# Substitutions in a minibinder against a DUF4065 domain-containing protein

The surface covered by the binder comprised short strands, neighboring helices and connecting loops of a DUF4065 domain-containing protein from Candidatus Thermoplasmatota. It presented aromatic and aliphatic side chains interspersed with polar and charged groups.

Target sequence: MKGKDALAYVLYNLGCIHPFILSRIVALAELSYLKENKRRLTDLKYTGMQAAFYIENLNEIIAGDDCFRKREGDPSKRILGCIEYVCEPGNLDEDKKYLDEAMDRAYDLTDSELNELVVKDEYYRYLIS

Starting minibinder, 70 residues: MKFTDEEILELGLRAFRAGYTLEEVAYAFLLPDDPEDYPPADSEDEEARRVYRLAKEAREEFERRERERQ

A model of the two together, with the target as the first chain:
Amino acid sequence: MKGKDALAYVLYNLGCIHPFILSRIVALAELSYLKENKRRLTDLKYTGMQAAFYIENLNEIIAGDDCFRKREGDPSKRILGCIEYVCEPGNLDEDKKYLDEAMDRAYDLTDSELNELVVKDEYYRYLIS
Amino acid sequence: MKFTDEEILELGLRAFRAGYTLEEVAYAFLLPDDPEDYPPADSEDEEARRVYRLAKEAREEFERRERERQ
């Protein structure tokens, strides 16, 4: 599926969430897909080192589609930013189950626990560049 | 595990080039258990101060390189 459609689906279901959380949830789905199918779920570009990674093309995707809205944070006021999707997402195929499972797995986790689940995955190094 | 100064500077520079904000870059290195525990930029915590300082340095370096490109 397209990376934009995966991002839209997660945001539609979860509301306005921080880019850190968004990227970790989609990465969980990508890792499960890689394990079962030996290919990428999306065309998203992950980059980073060790436990610090991000979706390199996220802000380009957001800027190119008015359905994505980014609310910037303010670290001087302890205000976190978030991204939301304000349209109806497109139809996804059967592979949306990987996104559903990732959201279910993340439901009870702290941000630190979620990040650790991703970066310790056997397939993590194949996901980032 | 803590990130080295070089790791924060290099990854921060790449993240600012990719359009991320200071808050987003700092969040990735601080990794709080809860969003309510997220330290602000003026935190008394030494690690938080270090991460924000280095992230700001990376932002300044990104901005310097952008000016030089002209």
């Amino acid at each position: 599926m397209k990376g934009k459609d995966a991002l839209a689906y997660v945001l539609y279901n979860l509301g306005c969430i921080h880019p850190f959380i968004l990227s970790r949830i989609v990465a969980l789905a990508e890792l499960s897909y890689l394990k079962e199918n030996k290919r990428r779920l999306t065309d998203l570009k992950y980059t980073g080192m060790q436990a610090a990674f991000y979706i390199e093309n996220l802000n380009e995707i957001i800027a190119g589609d008015d359905c994505f809205r980014k609310r910037e944070g303010d670290p001087s006021k302890r205000i976190l930013g978030c991204i939301e999707y304000v349209c109806e997402p497109g139809n996804l195929d059967e592979d949306k189950k990987y996104l559903d499972e990732a959201m279910d797995r993340a439901y009870d986790l702290t941000d630190s626990e979620l990040n650790e689940l991703v970066v310790k995955d056997e397939y993590y190094r194949y996901l980032i560049s | 595990m803590k990130f080295t100064d070089e790791e924060i500077l290099e990854l921060g520079l790449r993240a600012f080039r990719a359009g991320y904000t200071l808050e987003e870059v700092a969040y990735a290195f601080l990794l709080p258990d809860d969003p309510e525990d997220y330290p602000p930029a003026d935190s008394e915590d030494e690690e938080a101060r270090r991460v924000y300082r280095l992230a700001k340095e990376a932002r300044e370096e990104f901005e310097r390189r952008e000016r030089e490109r002209q």

All structures and outcomes were computational predictions, and none was confirmed by experiment. Each round applied substitutions to the running best, which was initially the starting minibinder.

## The strand face and the flanking loop

In round 1, E7Y, L22V, Y27L and Y52I yielded a far looser predicted binder than the start and were discarded. Tyr27, in the binder's second helix, had lain against target His18, Phe20 and Leu80 and hydrogen-bonded to Asp111, whereas leucine reached only His18 and Leu80. Binder Ile52 lost target Pro75, and binder Tyr7 exchanged a hydrogen bond to target Gln50 for one to the Ala52 backbone. The loss at position 27 was a plausible cause, although it was not isolated.

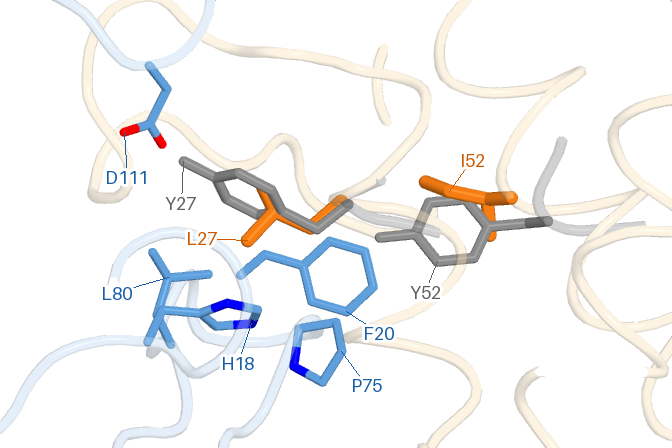
Y27L and Y52I near target His18, Phe20, Pro75, Leu80 and Asp111, with old side chains gray, new ones orange and target residues blue. Throughout, dashed lines are the polar contacts of just the one model drawn; the text goes by what most predictions agree on, which may be fewer bonds.

In the presence of L11M, F29L, P40W and E44D in round 2, predicted binding appeared enhanced, and all four were carried forward. Pro40, in a binder loop, had only grazed the target, but tryptophan spread across target Pro75, Arg78, Ile79 and Leu80. Nearby, binder Asp42 gained a salt bridge to target Arg78. Binder Met11 kept the partners of leucine, Leu29 drew back from target Ala52, and binder Asp44 made no lasting contact. The surface buried by the indole ring may have contributed to the joint gain.

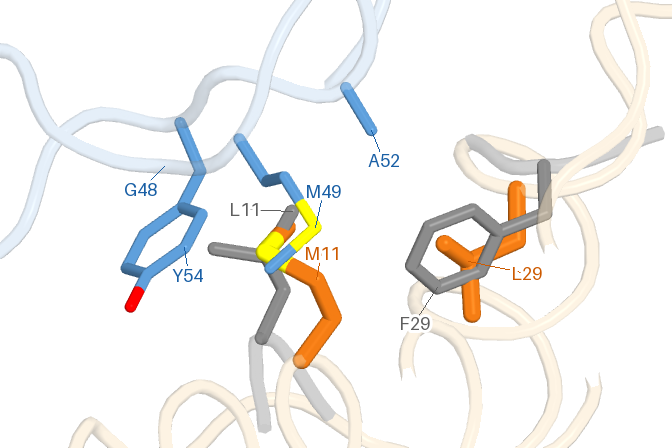
L11M and F29L beside target Gly48, Met49, Ala52 and Tyr54.

In the modelled complex of round 3, the Y20F variant bound less favorably than the running best and was dropped. Tyr20, in the loop between the binder's first two helices, had rested on target Tyr54 and Leu58 and hydrogen-bonded to the Ile55 backbone. Phenylalanine kept that packing and also reached target Phe20 and Asn59, but lacked the hydroxyl for the bond, a loss that apparently mattered in this background.

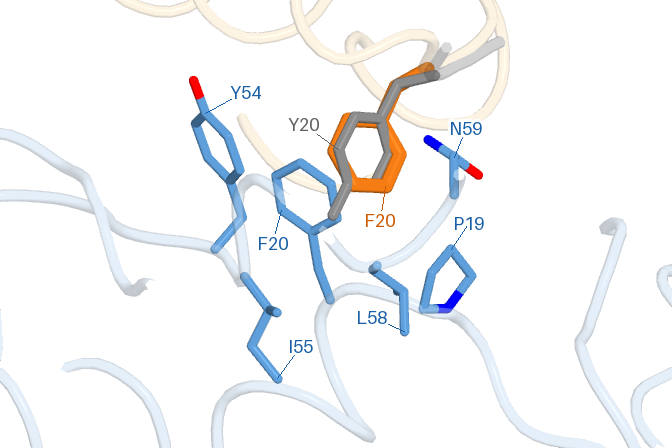
Y20F among target Phe20, Tyr54, Ile55, Leu58 and Asn59.

The E7Q substitution of round 4 seemed to do little to predicted binding and was not retained. Glutamine, in the binder's first helix, stayed against target Met49 but lost the hydrogen bond to Gln50, suggesting that neither this bond nor the negative charge contributed much.

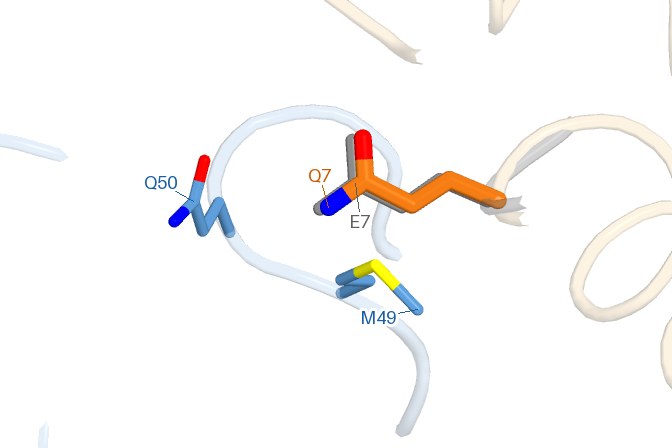
E7Q beside target Met49 and Gln50.

In round 5, the reversion M11L yielded a binder predicted to be roughly equivalent to the running best, so Met11 remained. Leucine still met target Gly48, Met49 and Tyr54, though not Ala52. This nonpolar patch appeared to accept either side chain, which implied that the gain of round 2 arose mainly from its other substitutions.

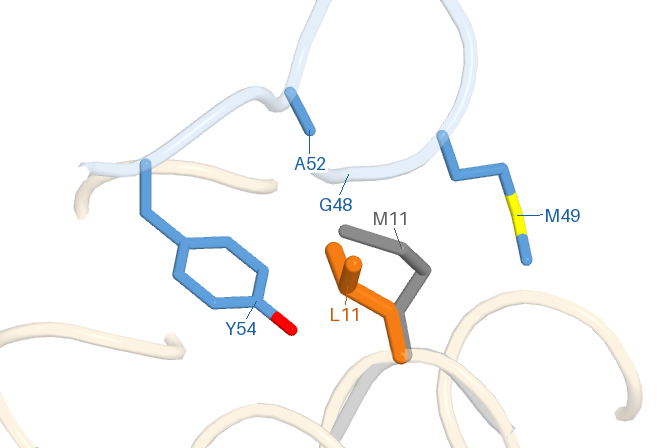
M11L against target Gly48, Met49, Ala52 and Tyr54.

## The second helix and the loop before it

With F3Y, E23L, E24L and A28M present in round 6, computed binding appeared diminished, and the set was rejected. The leucines stayed in contact but removed polar links from the binder's second helix: hydrogen bonds from Glu23 to target His18 and the Gly81 backbone, and a salt bridge from binder Glu24 to target Lys70. Binder Met28 lay on target Ala52, Phe53 and Tyr54, whereas alanine had faced Phe20. Binder Tyr3 added hydrogen bonds to the target backbone at Ala51 and Ala52, apparently without offsetting the other changes.

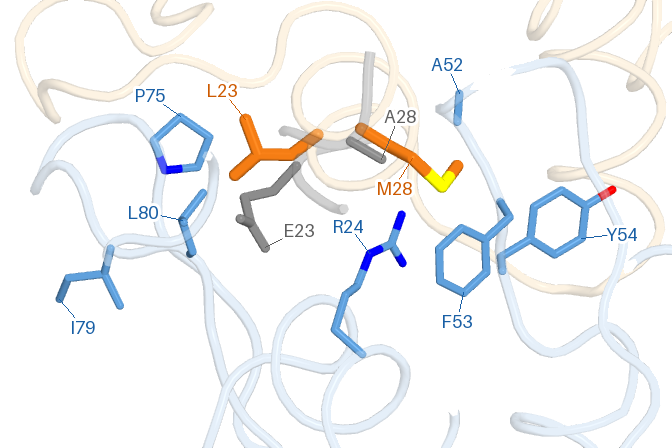
E23L and A28M with target Ala52, Phe53, Tyr54, Pro75 and Leu80.

In round 7, the variant carrying R14K, E23K, Y27E and Y38M was modelled to bind far less favorably than the running best, which was kept. Binder Lys14 lost arginine's hydrogen bond to target Thr47, binder Glu27 gave up target Phe20 and Asp111, and binder Met38 left target Leu80. Although binder Lys23 formed a salt bridge with target Glu72, the whole binder had moved on the surface, and no single substitution could be blamed.

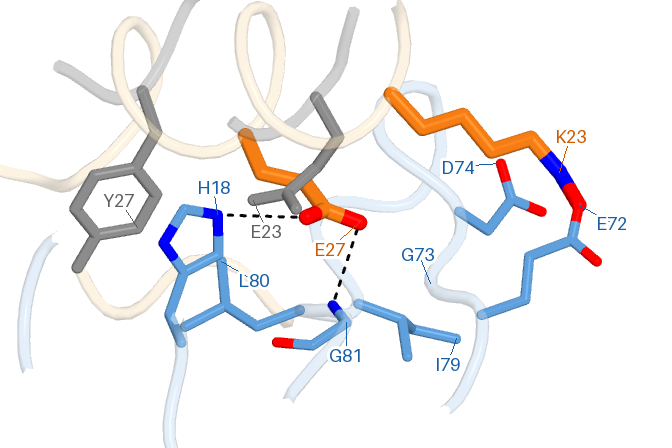
Y27E and E23K near target His18, Glu72, Leu80 and Gly81.

Together, E7L, Y20M, A28F and A41H seemed to hurt predicted binding in round 8 and were set aside. Binder Met20 held only target Tyr54, losing Leu58 and the bond to Ile55. Binder His41 touched target Ser76 but lacked alanine's backbone hydrogen bond to Pro75. Like methionine before it, phenylalanine at binder position 28 left target Phe20 for Ala52 and Tyr54, hinting that the original site suited a small residue.

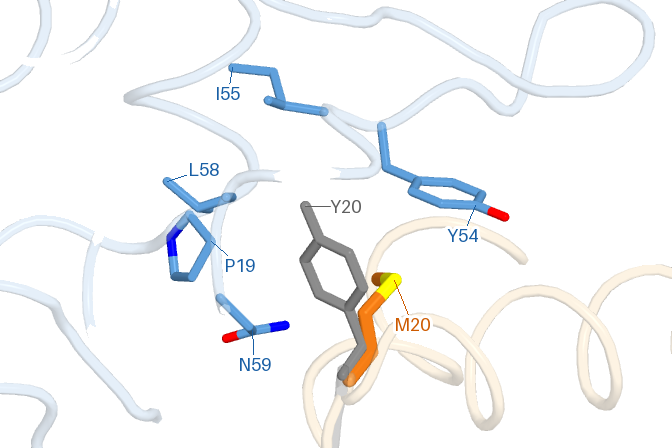
Y20M beside target Tyr54, Ile55 and Leu58.

In round 9, E10A, M11F, Y20F and Y52R yielded a tighter predicted binder, which became the running best. Binder Phe11 set an aromatic ring against target Met49, Ala52 and Tyr54, and binder Arg14 gained a salt bridge to target Glu56, although it also approached the like-charged Lys45. Binder Ala10 and Arg52 had no persistent partners. Y20F again removed the bond to target Ile55. Since it had been unfavorable alone, its companions presumably outweighed or altered its cost, but the contacts did not establish which was responsible.

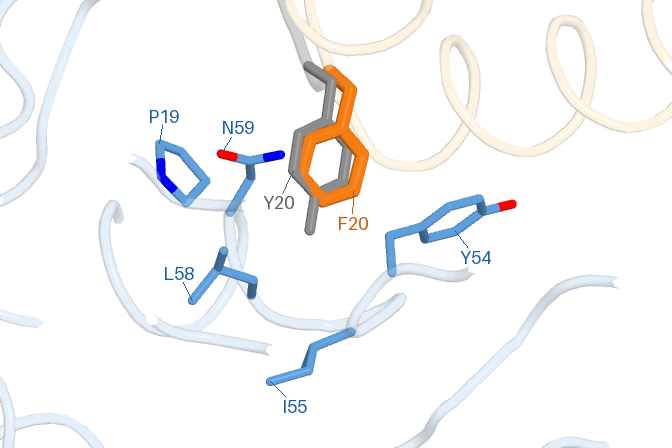
Y20F with target Pro19, Tyr54, Ile55 and Leu58.

In the presence of A18Q, E23F, P32N and W40I in round 10, predicted binding appeared greatly diminished, and none was kept. Binder Ile40 lost the hold that tryptophan had on target Pro75, Arg78 and Leu80, although binder Phe23 now touched those residues. Binder Gln18 hydrogen-bonded to target Asn57, replacing alanine's backbone bond to Asn59. The binder was also displaced, and its Arg14 lost both target Thr47 and Glu56, so the penalty may have arisen at several sites.

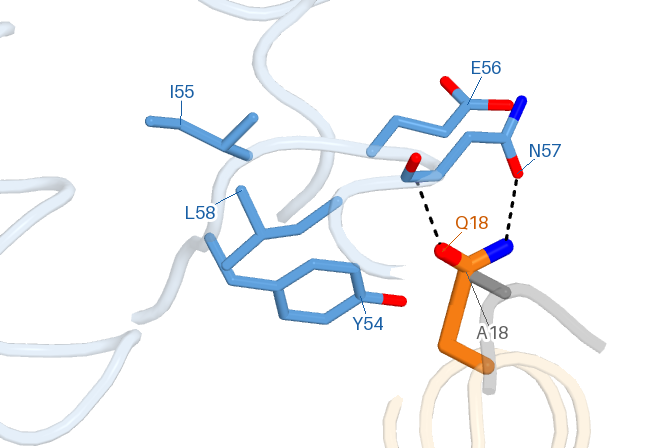
A18Q near target Tyr54, Glu56 and Asn57.

## The polar borders of the interface

In the models of round 11, the variant with R14W, F20V, Y27N and W40Y bound far less favorably than the running best and was abandoned. The substitutions replaced the arginine that had engaged target Thr47 and Glu56, together with aromatic residues that had covered Tyr54, His18 and Pro75. The variant could not be placed reliably on the target, so its new contacts could not be interpreted.

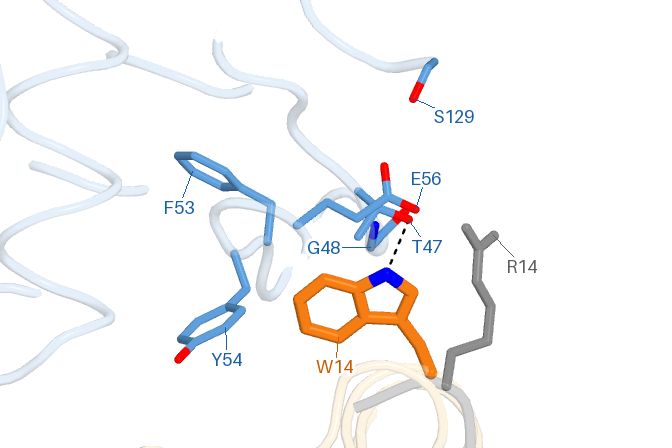
R14W with target Thr47, Tyr54 and Glu56.

The round 12 substitutions R14K, T21E, E24L and L31F seemed to hurt computed binding severely and were not adopted. Binder Lys14 kept the bond to target Thr47 but not the salt bridge to Glu56, and binder Leu24 could not pair with target Lys70. Binder Glu21 gained hydrogen bonds to the target backbone but sat near target Glu72, where repulsion was likely. Binder Phe31 met target Ala51 and Asn115 instead of Phe20, Asp111 and Ser112. Poorer charge matching was one possible explanation.

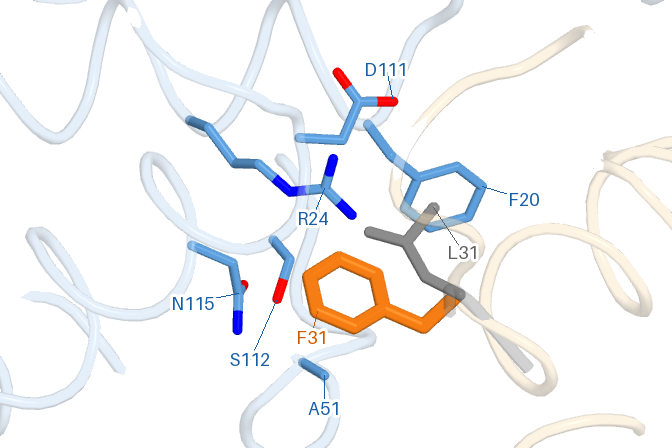
L31F among target Phe20, Ala51, Asp111, Ser112 and Asn115.

Applied in round 13, F3W, E7Y, R14E and Y27W yielded a much looser predicted binder, leaving the running best unchanged. Binder Trp27 preserved most of tyrosine's contacts, including the bond to target Asp111. Larger losses lay along the strand face, where binder Trp3 merely brushed target Ala51 and binder Glu14 lost target Thr47 and Glu56. Reversing the charge of a residue that had paired with an acidic side chain probably contributed.

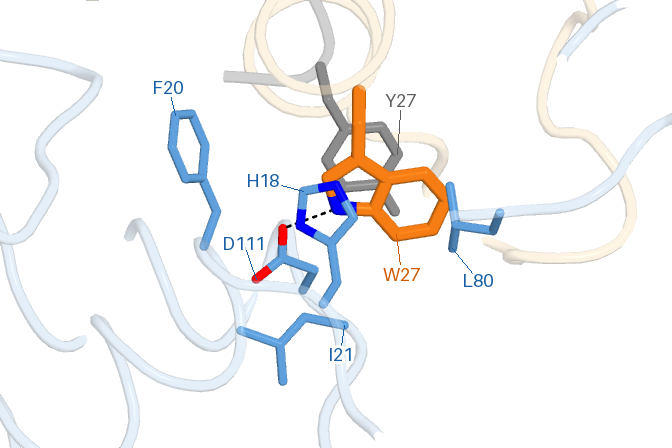
Y27W beside target His18, Phe20, Leu80 and Asp111.

With L31N alone in round 14, predicted binding appeared enhanced, and the substitution was carried forward. Leucine, in the loop after the binder's second helix, had touched target Phe20, Asp111 and Ser112. Asparagine instead hydrogen-bonded to target Arg24 and settled against Ser112 and Asn115, while binder Asp33 gained contact with target Thr110. A small amide probably matched this polar border better than a hydrophobic side chain, consistent with the result for the Phe31-containing variant.

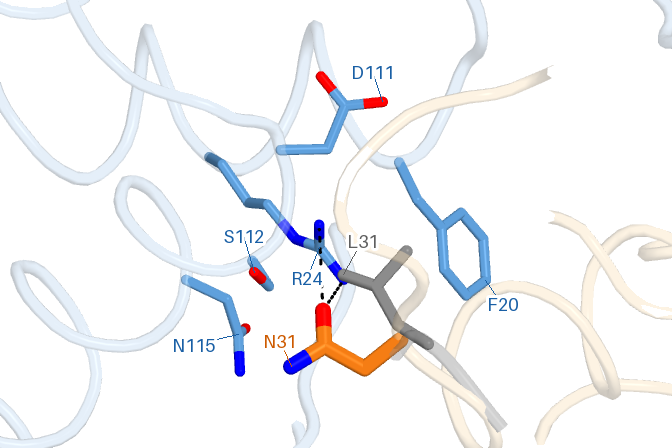
L31N among target Phe20, Arg24, Ser112 and Asn115.

## The patch around target Tyr54

In the modelled complex of round 15, the F20A variant bound far less favorably than the running best and was rejected. The binder's ring had contacted target Phe20, Tyr54, Leu58 and Asn59, whereas alanine scarcely reached Asn59. The salt bridge from binder Arg14 to target Glu56 also disappeared. Together with the variants containing methionine or valine here, this suggested that the site needed the bulk of an aromatic ring.

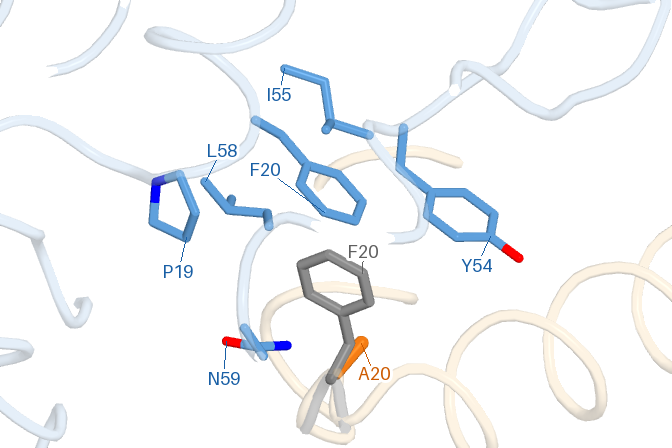
F20A among target Phe20, Tyr54, Leu58 and Asn59.

In round 16, F11Y, D34S, P35F and Y38Q seemed to hurt predicted binding greatly and were discarded. Binder Tyr11 kept the partners of phenylalanine and added target Gly48, and binder Ser34 remained marginal. Binder Phe35 reached target His18, Phe20 and Leu80, while binder Gln38 lost Leu80. The binder shifted, and its Arg14 and Ala18 parted from target Glu56. The added packing may have come at the expense of the overall fit, but the contacts did not settle the cause.

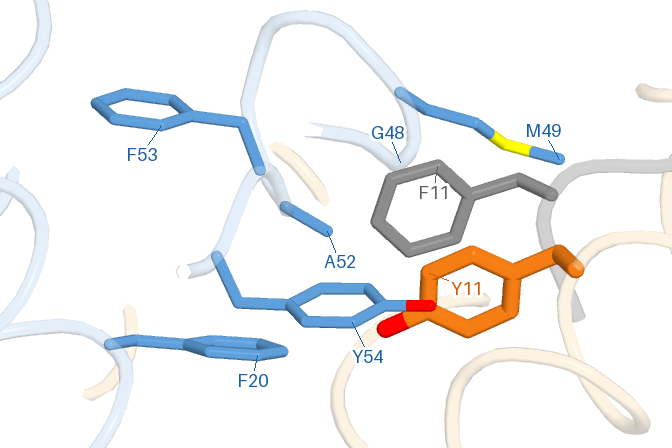
F11Y against target Gly48, Met49, Ala52 and Tyr54.

## The whole interface

The best design overall came from round 14 and was predicted to bind far better than the start. It differed by E10A, L11F, Y20F, F29L, L31N, P40W, E44D and Y52R.

Final sequence: MKFTDEEILAFGLRAFRAGFTLEEVAYALLNPDDPEDYPWADSDDEEARRVRRLAKEAREEFERRERERQ

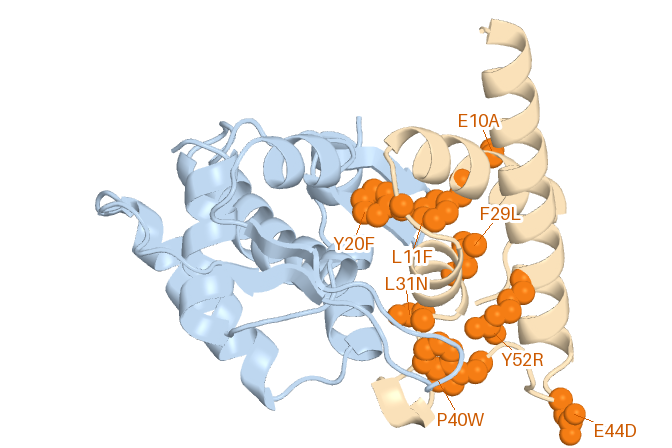
The final complex, with the target pale blue, the binder pale orange and side chains that differ from the start as orange spheres.

The predictions favored a binder that covered the target's nonpolar patches with large side chains. The clearest case was an aromatic ring at binder position 20, against target Tyr54 and Leu58. Tyrosine was preferred in the only direct comparison with phenylalanine, although the best design carried the latter. Binder position 11 accepted leucine, methionine or phenylalanine against target Met49. Combined substitutions gave less direct support for binder Tyr27 between target His18 and Asp111, and for binder Tyr38 and Trp40 on the target loop bearing Leu80.

At the borders, the predictions favored matched polar groups, most clearly binder Asn31 facing target Arg24, and probably binder Arg14 facing target Thr47 and Glu56 and binder Glu24 facing target Lys70. They argued against truncating binder position 20. With less certainty, because these changes came in groups, they also argued against replacing Arg14 or the glutamates at 23 and 24, removing the rings at 27, 38 or 40, and enlarging Ala18 or Ala28.